Substitutions in a minibinder against a flavodoxin-like protein

The target is a flavodoxin-like domain-containing protein from Actinomycetota.

Target sequence: MRVLIVVESLFGNTHVIAQVVADRLREDGVEVELVDAASATPHLDDADLVLAGAPTHNLGLPTGTSRASAVHRGAHPVSSGLREWIGTLGASSTPVVTFATKVQGRFSGSASKAAVTMLRRRGLSARQGTDFVVAGTTGPLTDGETDRARRWAGTLQG

Starting binder: MKTPAELRREDYREENRNRARKGALVRRAFRRDLRSGTLTPAKAREYLRLLAIYKRAMKENQQ

Modelled complex:
């Protein structure tokens, strides 16, 4: 089994989740490639499963404007991410499962839900996976979230 | 078959519909808390912050 993980991360929190998921899948004998969304190609056919992850900005996926705001708060400079990568995709039968980081709150929205909508619009077989909570805009991940990410990774094979 | 530009516009329209829907839910919660006497200053600040963020994001997507 081969899994491709495409992740956008501005303060490192979403990357920590992606790395924990990759490590757990590799422990289970899964071949895993983890790539930044800014560098990812549109080729999905070599993977049996794609995991797509991003932080949540303004109810959805980061934009150029929201990334610029994050850079002013100390994020790594980046001009492109998961939204742009999804825009490069054509239809594929490879399943995509989305995940996100978000602050806790009834009205915070979800990048993973927004990503499913965009993926399905482009003919991909997508479902929302799981979201992970950060304590504030820049993090950190709240206690127990990396354990939860490991448990979630264990459910992805079946 | 839709072009990439048409798909991007559909993405933006769906996002703005979602923000409008969430904005309506936030305004409803705000009014409910005010009427029931459970609106704290912290809740009020958070409701207003969310509404401002949604309005700004929708304006940016109208291009």
């Amino acid at each position: 089994m081969r899994v491709l993980i495409v992740v956008e991360s501005l303060f490192g929190n979403t990357h920590v989740i992606a790395q924990v998921v990759a490590d757990r899948l590799r422990e289970d004998g899964v071949e895993v490639e983890l790539v930044d969304a800014a560098s990812a190609t549109p080729h999905l056919d070599d993977a049996d499963l794609v995991l797509a992850g991003a932080p949540t900005h303004n109810l959805g996926l980061p934009t150029g404007t929201s990334r610029a705001s994050a850079v002013h708060r100390g994020a790594h400079p980046v001009s492109s991410g998961l939204r742009e990568w999804i825009g490069t995709l054509g239809a594929s039968s490879t399943p995509v499962v989305t995940f996100a980081t978000k602050v806790q709150g009834r009205f915070s929205g979800s990048a993973s839900k927004a990503a499913v909508t965009m993926l399905r619009r482009r003919g991909l077989s997508a479902r929302q996976g799981t979201d992970f909570v950060v304590a504030g805009t820049t993090g950190p991940l709240t206690d127990g979230e990396t354990d939860r990410a490991r448990r979630w990774a264990g459910t992805l094979q079946g | 078959m839709k072009t990439p530009a048409e798909l991007r516009r559909e993405d933006y329209r769906e996002e703005n519909r979602n923000r409008a829907r969430k904005g309506a839910l936030v305004r409803r919660a705000f009014r409910r808390d005010l009427r029931s006497g459970t609106l704290t200053p912290a809740k009020a600040r958070e409701y207003l912050r969310l509404l401002a963020i949604y309005k700004r994001a929708m304006k940016e997507n109208q291009q």

Every structure and outcome below is a computer prediction, and none has been confirmed by experiment.

Q: Arg19, on the binder's first helix, rests against target Leu59 and lies close to target Arg83. What does R19Y do?

A: The mutant is predicted to bind better and becomes the incumbent, the design on which further substitutions are made. Tyr19 keeps the Leu59 contact, adds one with target Asn58 and hydrogen-bonds to that residue's backbone. The gain may come from these contacts, from ending the repulsion between two arginines, or from both.

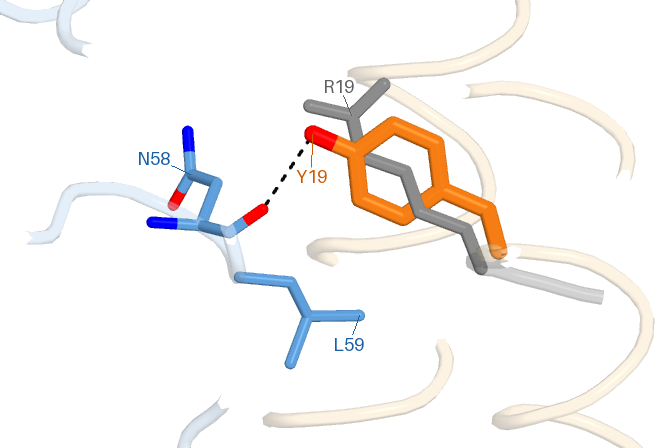
R19Y beside target Asn58 and Leu59, with the old side chain gray, the new one orange and target residues blue. Dashes in these pictures mark polar contacts in a single prediction; only those that persist from model to model count as bonds in the text.

Q: Binder Asp11, also on the first helix, touches target Met118 and forms salt bridges with target Arg121 and Arg122. How does D11E fare?

A: The modelled interaction gets far weaker, and the binder can no longer be placed reliably. Glutamate keeps the charge but is one carbon longer, which suggests that reach matters here.

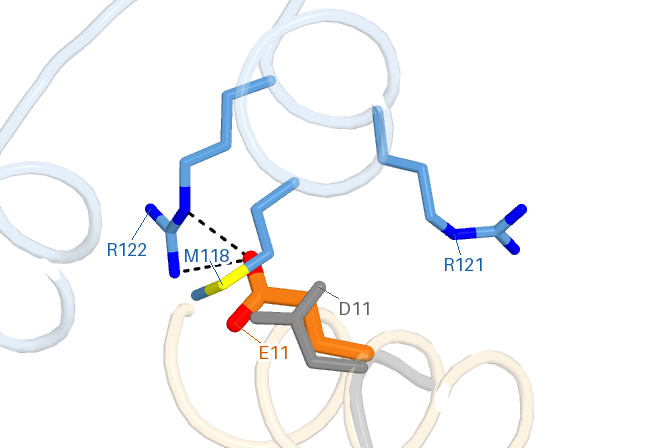
D11E with target Met118, Arg121 and Arg122.

Q: One helical turn along, binder Glu15 forms a salt bridge with target Arg83. What follows from E15M?

A: This mutant underperforms badly in silico, with no dependable bound arrangement. Methionine is flexible but uncharged, so the lost salt bridge is a likely cause.

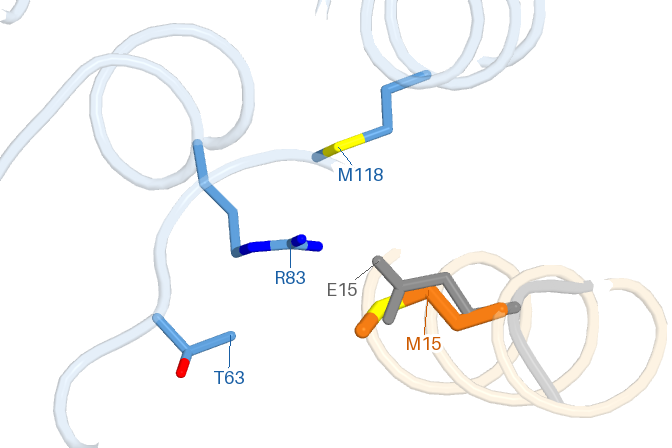
E15M with target Thr63, Arg83 and Met118.

Q: Ile53, on the binder's second helix, lies against target Asn58. What happens with I53H?

A: It is predicted to bind worse. His53 still touches Asn58 and even gains a hydrogen bond to it, so the contacts do not explain the loss.

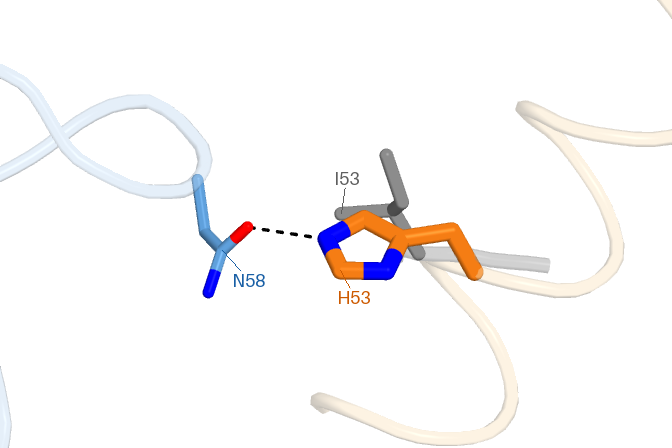
I53H beside target Asn58.

Q: E15L puts leucine in place of the binder glutamate that pairs with target Arg83. How does it compare with the incumbent?

A: By the model, it is far less likely to bind, and its position on the target is uncertain. Like methionine, leucine offers the arginine no opposite charge, which probably accounts for the similar result.

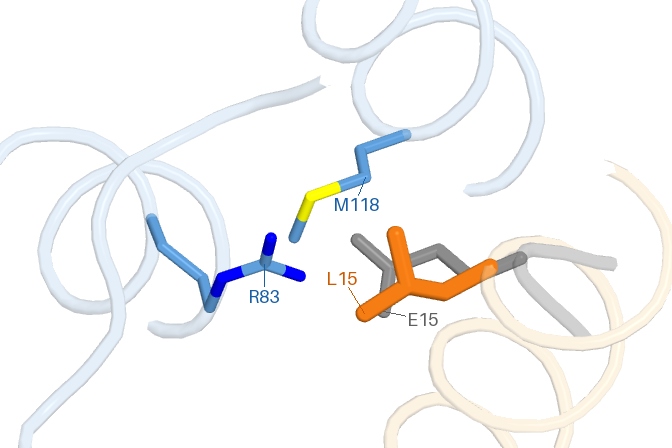
E15L with target Arg83 and Met118.

Q: D11K puts lysine where binder Asp11 meets target Met118, Arg121 and Arg122. What is the effect?

A: The mutant is predicted to bind far worse, and no trustworthy complex emerges. The arginines would be expected to repel lysine, although D11E shows that charge cannot be the only requirement.

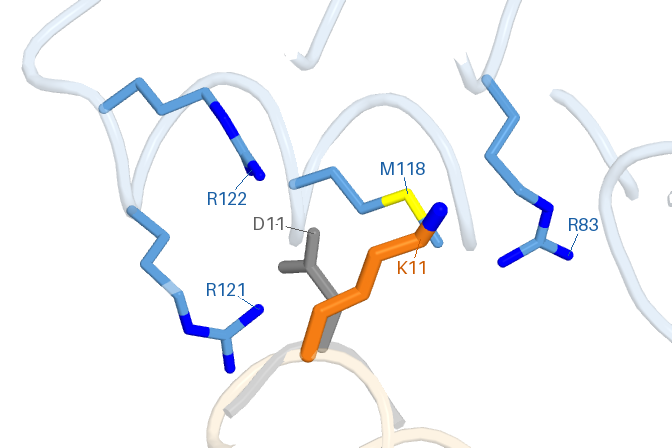
D11K laid onto the incumbent's pose, with target Arg83, Met118, Arg121 and Arg122.

Q: Binder Val26, further along the first helix, sits against target Phe107. What does V26A change?

A: The modelled interaction gets weaker. Ala26 hardly reaches the ring, so the larger valine probably supplies useful hydrophobic contact.

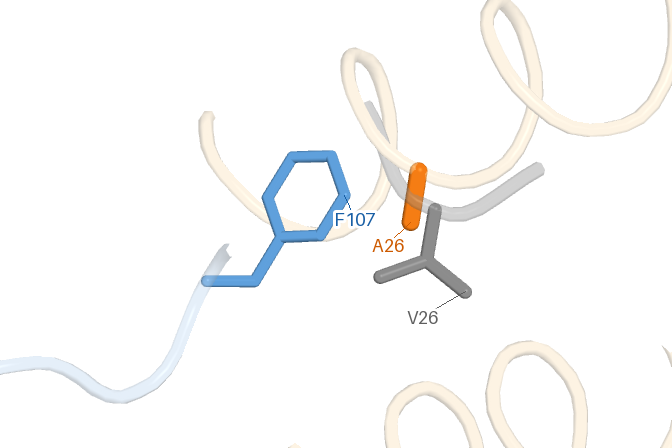
V26A beside target Phe107.

Q: What about E15I, which exchanges the binder's partner for target Arg83 for an isoleucine?

A: It underperforms by a wide margin in silico and yields no convincing placement. Isoleucine's branching suits helices less well, but the missing carboxylate is the simpler explanation, since methionine and leucine lack it too.

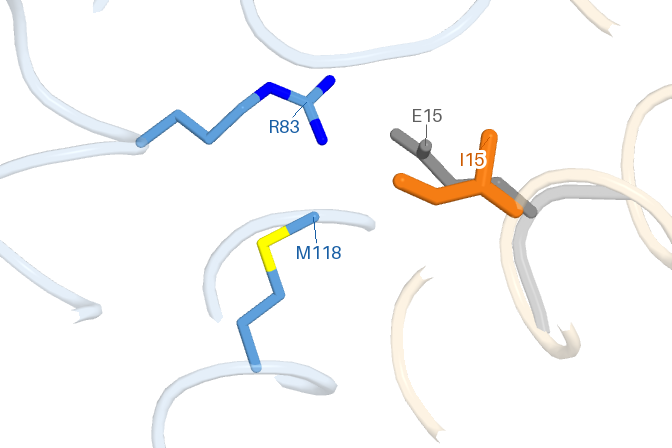
E15I laid onto the incumbent's pose, with target Arg83 and Met118.

Q: Binder Tyr54, on the second helix, contacts target Leu59 and hydrogen-bonds to the backbone of target Phe107. How does Y54N do?

A: The model finds it less likely to bind. Asn54 only grazes Leu59, the bond to Phe107 is gone, and binder Tyr19 also loses its bond to the backbone of target Asn58. The large tyrosine may therefore both grip the target and steady nearby contacts.

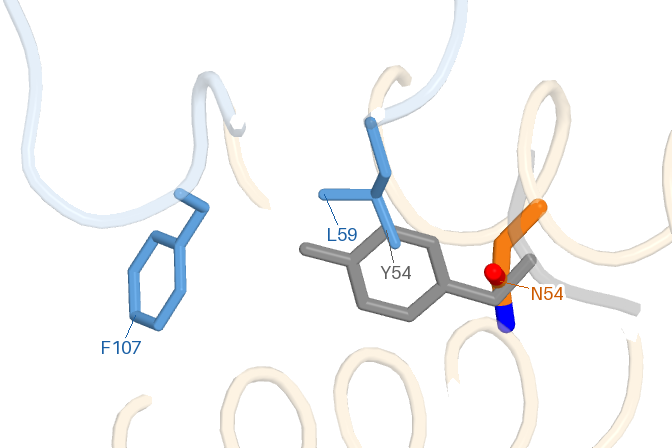
Y54N with target Leu59 and Phe107.

Q: D11N turns binder Asp11, next to target Met118, Arg121 and Arg122, into its amide. What is the result?

A: Predicted binding is far worse, with no well-defined bound position. Asparagine has about the same size but no charge. Taken with D11E and D11K, this suggests a need for both short length and negative charge.

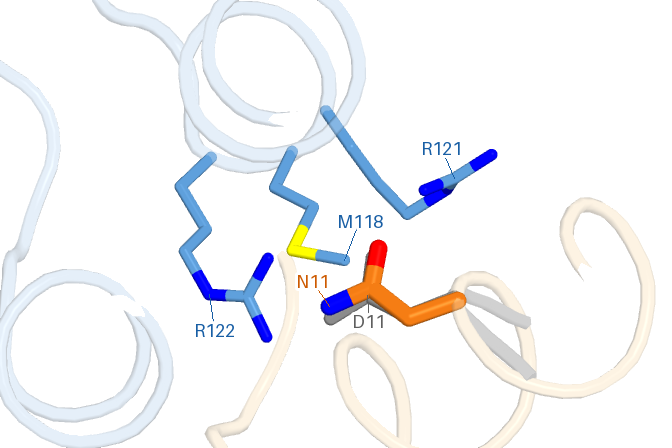
D11N laid onto the incumbent's pose, with target Met118, Arg121 and Arg122.

Q: Binder Glu14, on the first helix, touches target Thr117 and forms a salt bridge with target Arg121. Where does E14V lead?

A: The modelled interaction gets much weaker. Val14 scarcely meets either residue, presumably because it has neither the reach nor the charge of glutamate.

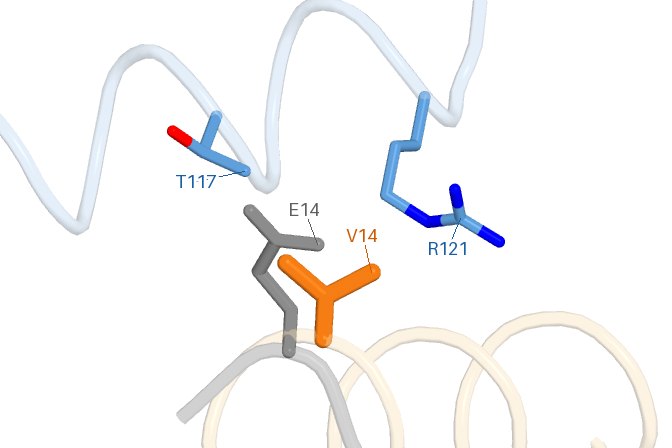
E14V with target Thr117 and Arg121.

Q: E15Q replaces binder Glu15, paired with target Arg83, with a polar residue of similar shape. How does this mutant fare?

A: It is far less likely to bind, by the model, and cannot be positioned with confidence. Glutamine can still form hydrogen bonds, yet it shares the fate of the hydrophobic replacements, which points to the charge as the important feature.

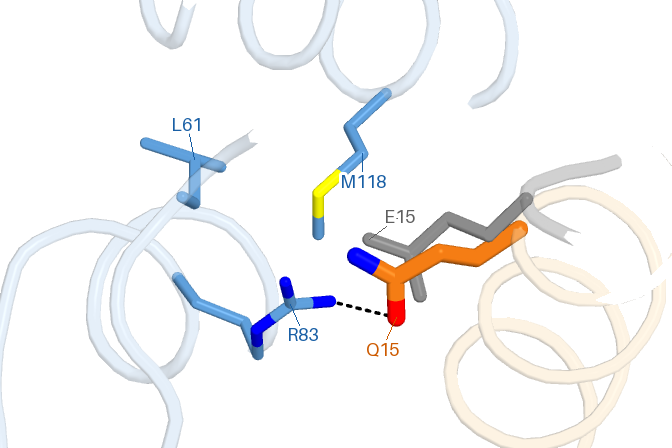
E15Q with target Leu61, Arg83 and Met118.

Q: Binder Arg8, early in the first helix, only brushes target Arg122. What does R8D bring?

A: Predicted binding is about the same, and the substitution is not kept. Asp8 does form a salt bridge with Arg122. Such a pair may add little at the edge of an interface, where water competes for both charges.

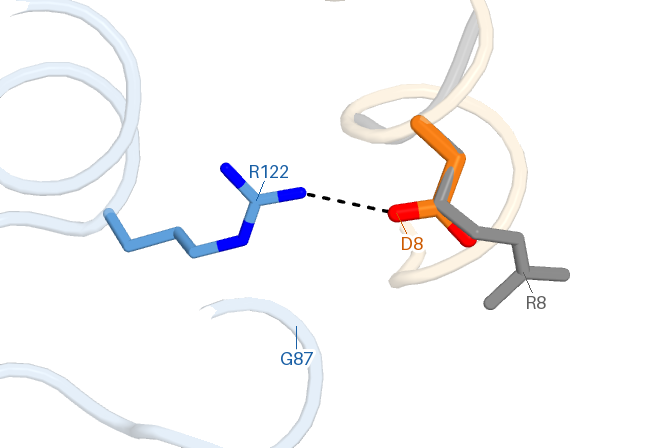
R8D with target Gly87 and Arg122.

Q: Nearby, binder Glu10 leans on target Arg121 and forms a salt bridge with it. What happens with E10D?

A: The mutant roughly matches the incumbent in silico and does not replace it. Asp10 still touches Arg121 but loses the salt bridge, which therefore seems dispensable.

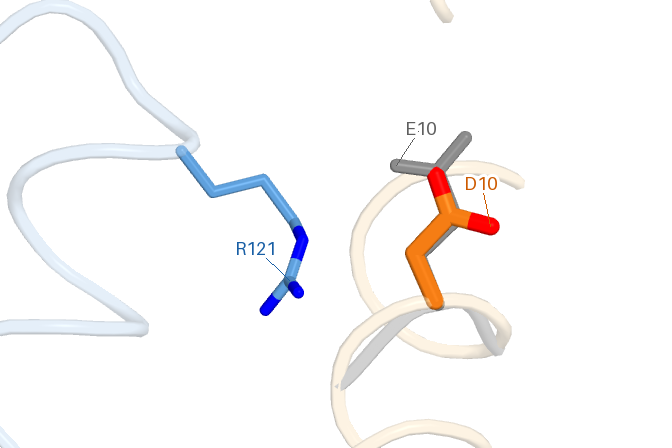
E10D beside target Arg121.

Q: E10A trims the same binder glutamate, beside target Arg121, to a methyl group. What is the effect?

A: The modelled interaction is essentially unchanged, and Glu10 stays. Ala10 remains in contact with Arg121, supporting the inference that this position needs no charge.

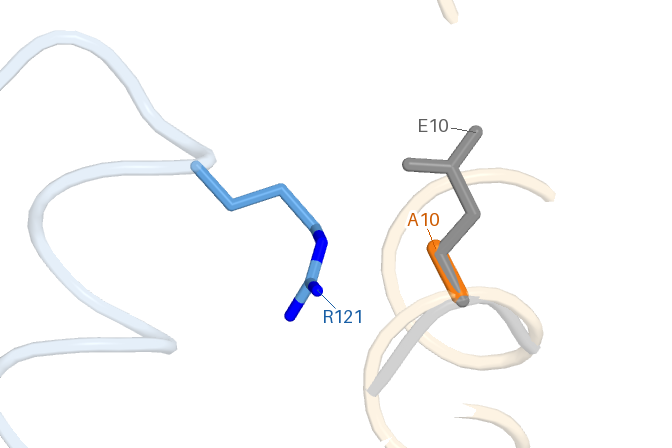
E10A beside target Arg121.

Q: Binder Lys22, between Tyr19 and Val26 on the first helix, rests on target Leu59. What does K22Y do?

A: It outperforms the incumbent in silico and takes its place. Tyr22 contacts target Leu59, Phe107 and Gly109, and the binder shifts on the target. Binder Asp11 now touches target Thr63 and hydrogen-bonds to the side chain and backbone of target Thr65. Binder Leu7 leaves target Arg121 and Arg122, and binder Glu10 no longer rests on Arg121. An aromatic ring probably covers the Leu59 and Phe107 patch better than lysine, though the rearranged contacts may contribute too.

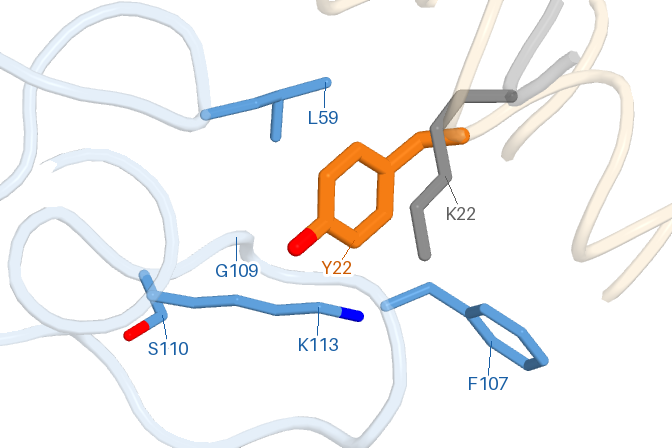
K22Y with target Leu59, Phe107, Gly109, Ser110 and Lys113.

The best design overall is R19Y+K22Y. It is predicted to bind far better than the starting binder, and its interface is modelled with confidence.

Final binder: MKTPAELRREDYREENRNYARYGALVRRAFRRDLRSGTLTPAKAREYLRLLAIYKRAMKENQQ

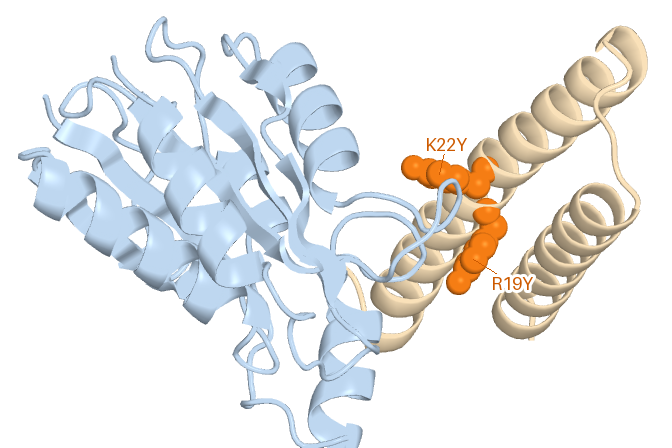
The whole final complex, with the target pale blue, the binder pale orange and the R19Y+K22Y side chains as orange spheres.

The predictions favor a binder that covers the target loops bearing Asn58, Leu59 and Phe107 with aromatic and hydrophobic side chains. Tyrosine suits binder positions 19, 22 and 54, where each ring meets target Leu59. In the final complex, Tyr19 also hydrogen-bonds to target Asn58, and Tyr54 to the backbone of target Phe107. Binder Leu25, Val26, Tyr47 and Leu50 gather around Phe107, though of these only Val26 is tested. The model disfavors shrinking binder position 26 or 54, and prefers isoleucine to histidine at 53.

The predictions also favor keeping the binder's acidic Asp11, Glu14 and Glu15. Every replacement tried there carries a large cost, even D11E, D11N and E15Q, whereas binder positions 8 and 10 tolerate changes of charge. Those tests precede the shift in pose, however. In the final complex, Asp11 bonds to target Thr65, Glu14 pairs with target Arg83, and Glu15 hydrogen-bonds to target Asn58 and Thr63. All three still sit in the modelled interface, so the safest reading is to avoid neutralizing them, and to avoid lengthening Asp11 or reversing its charge.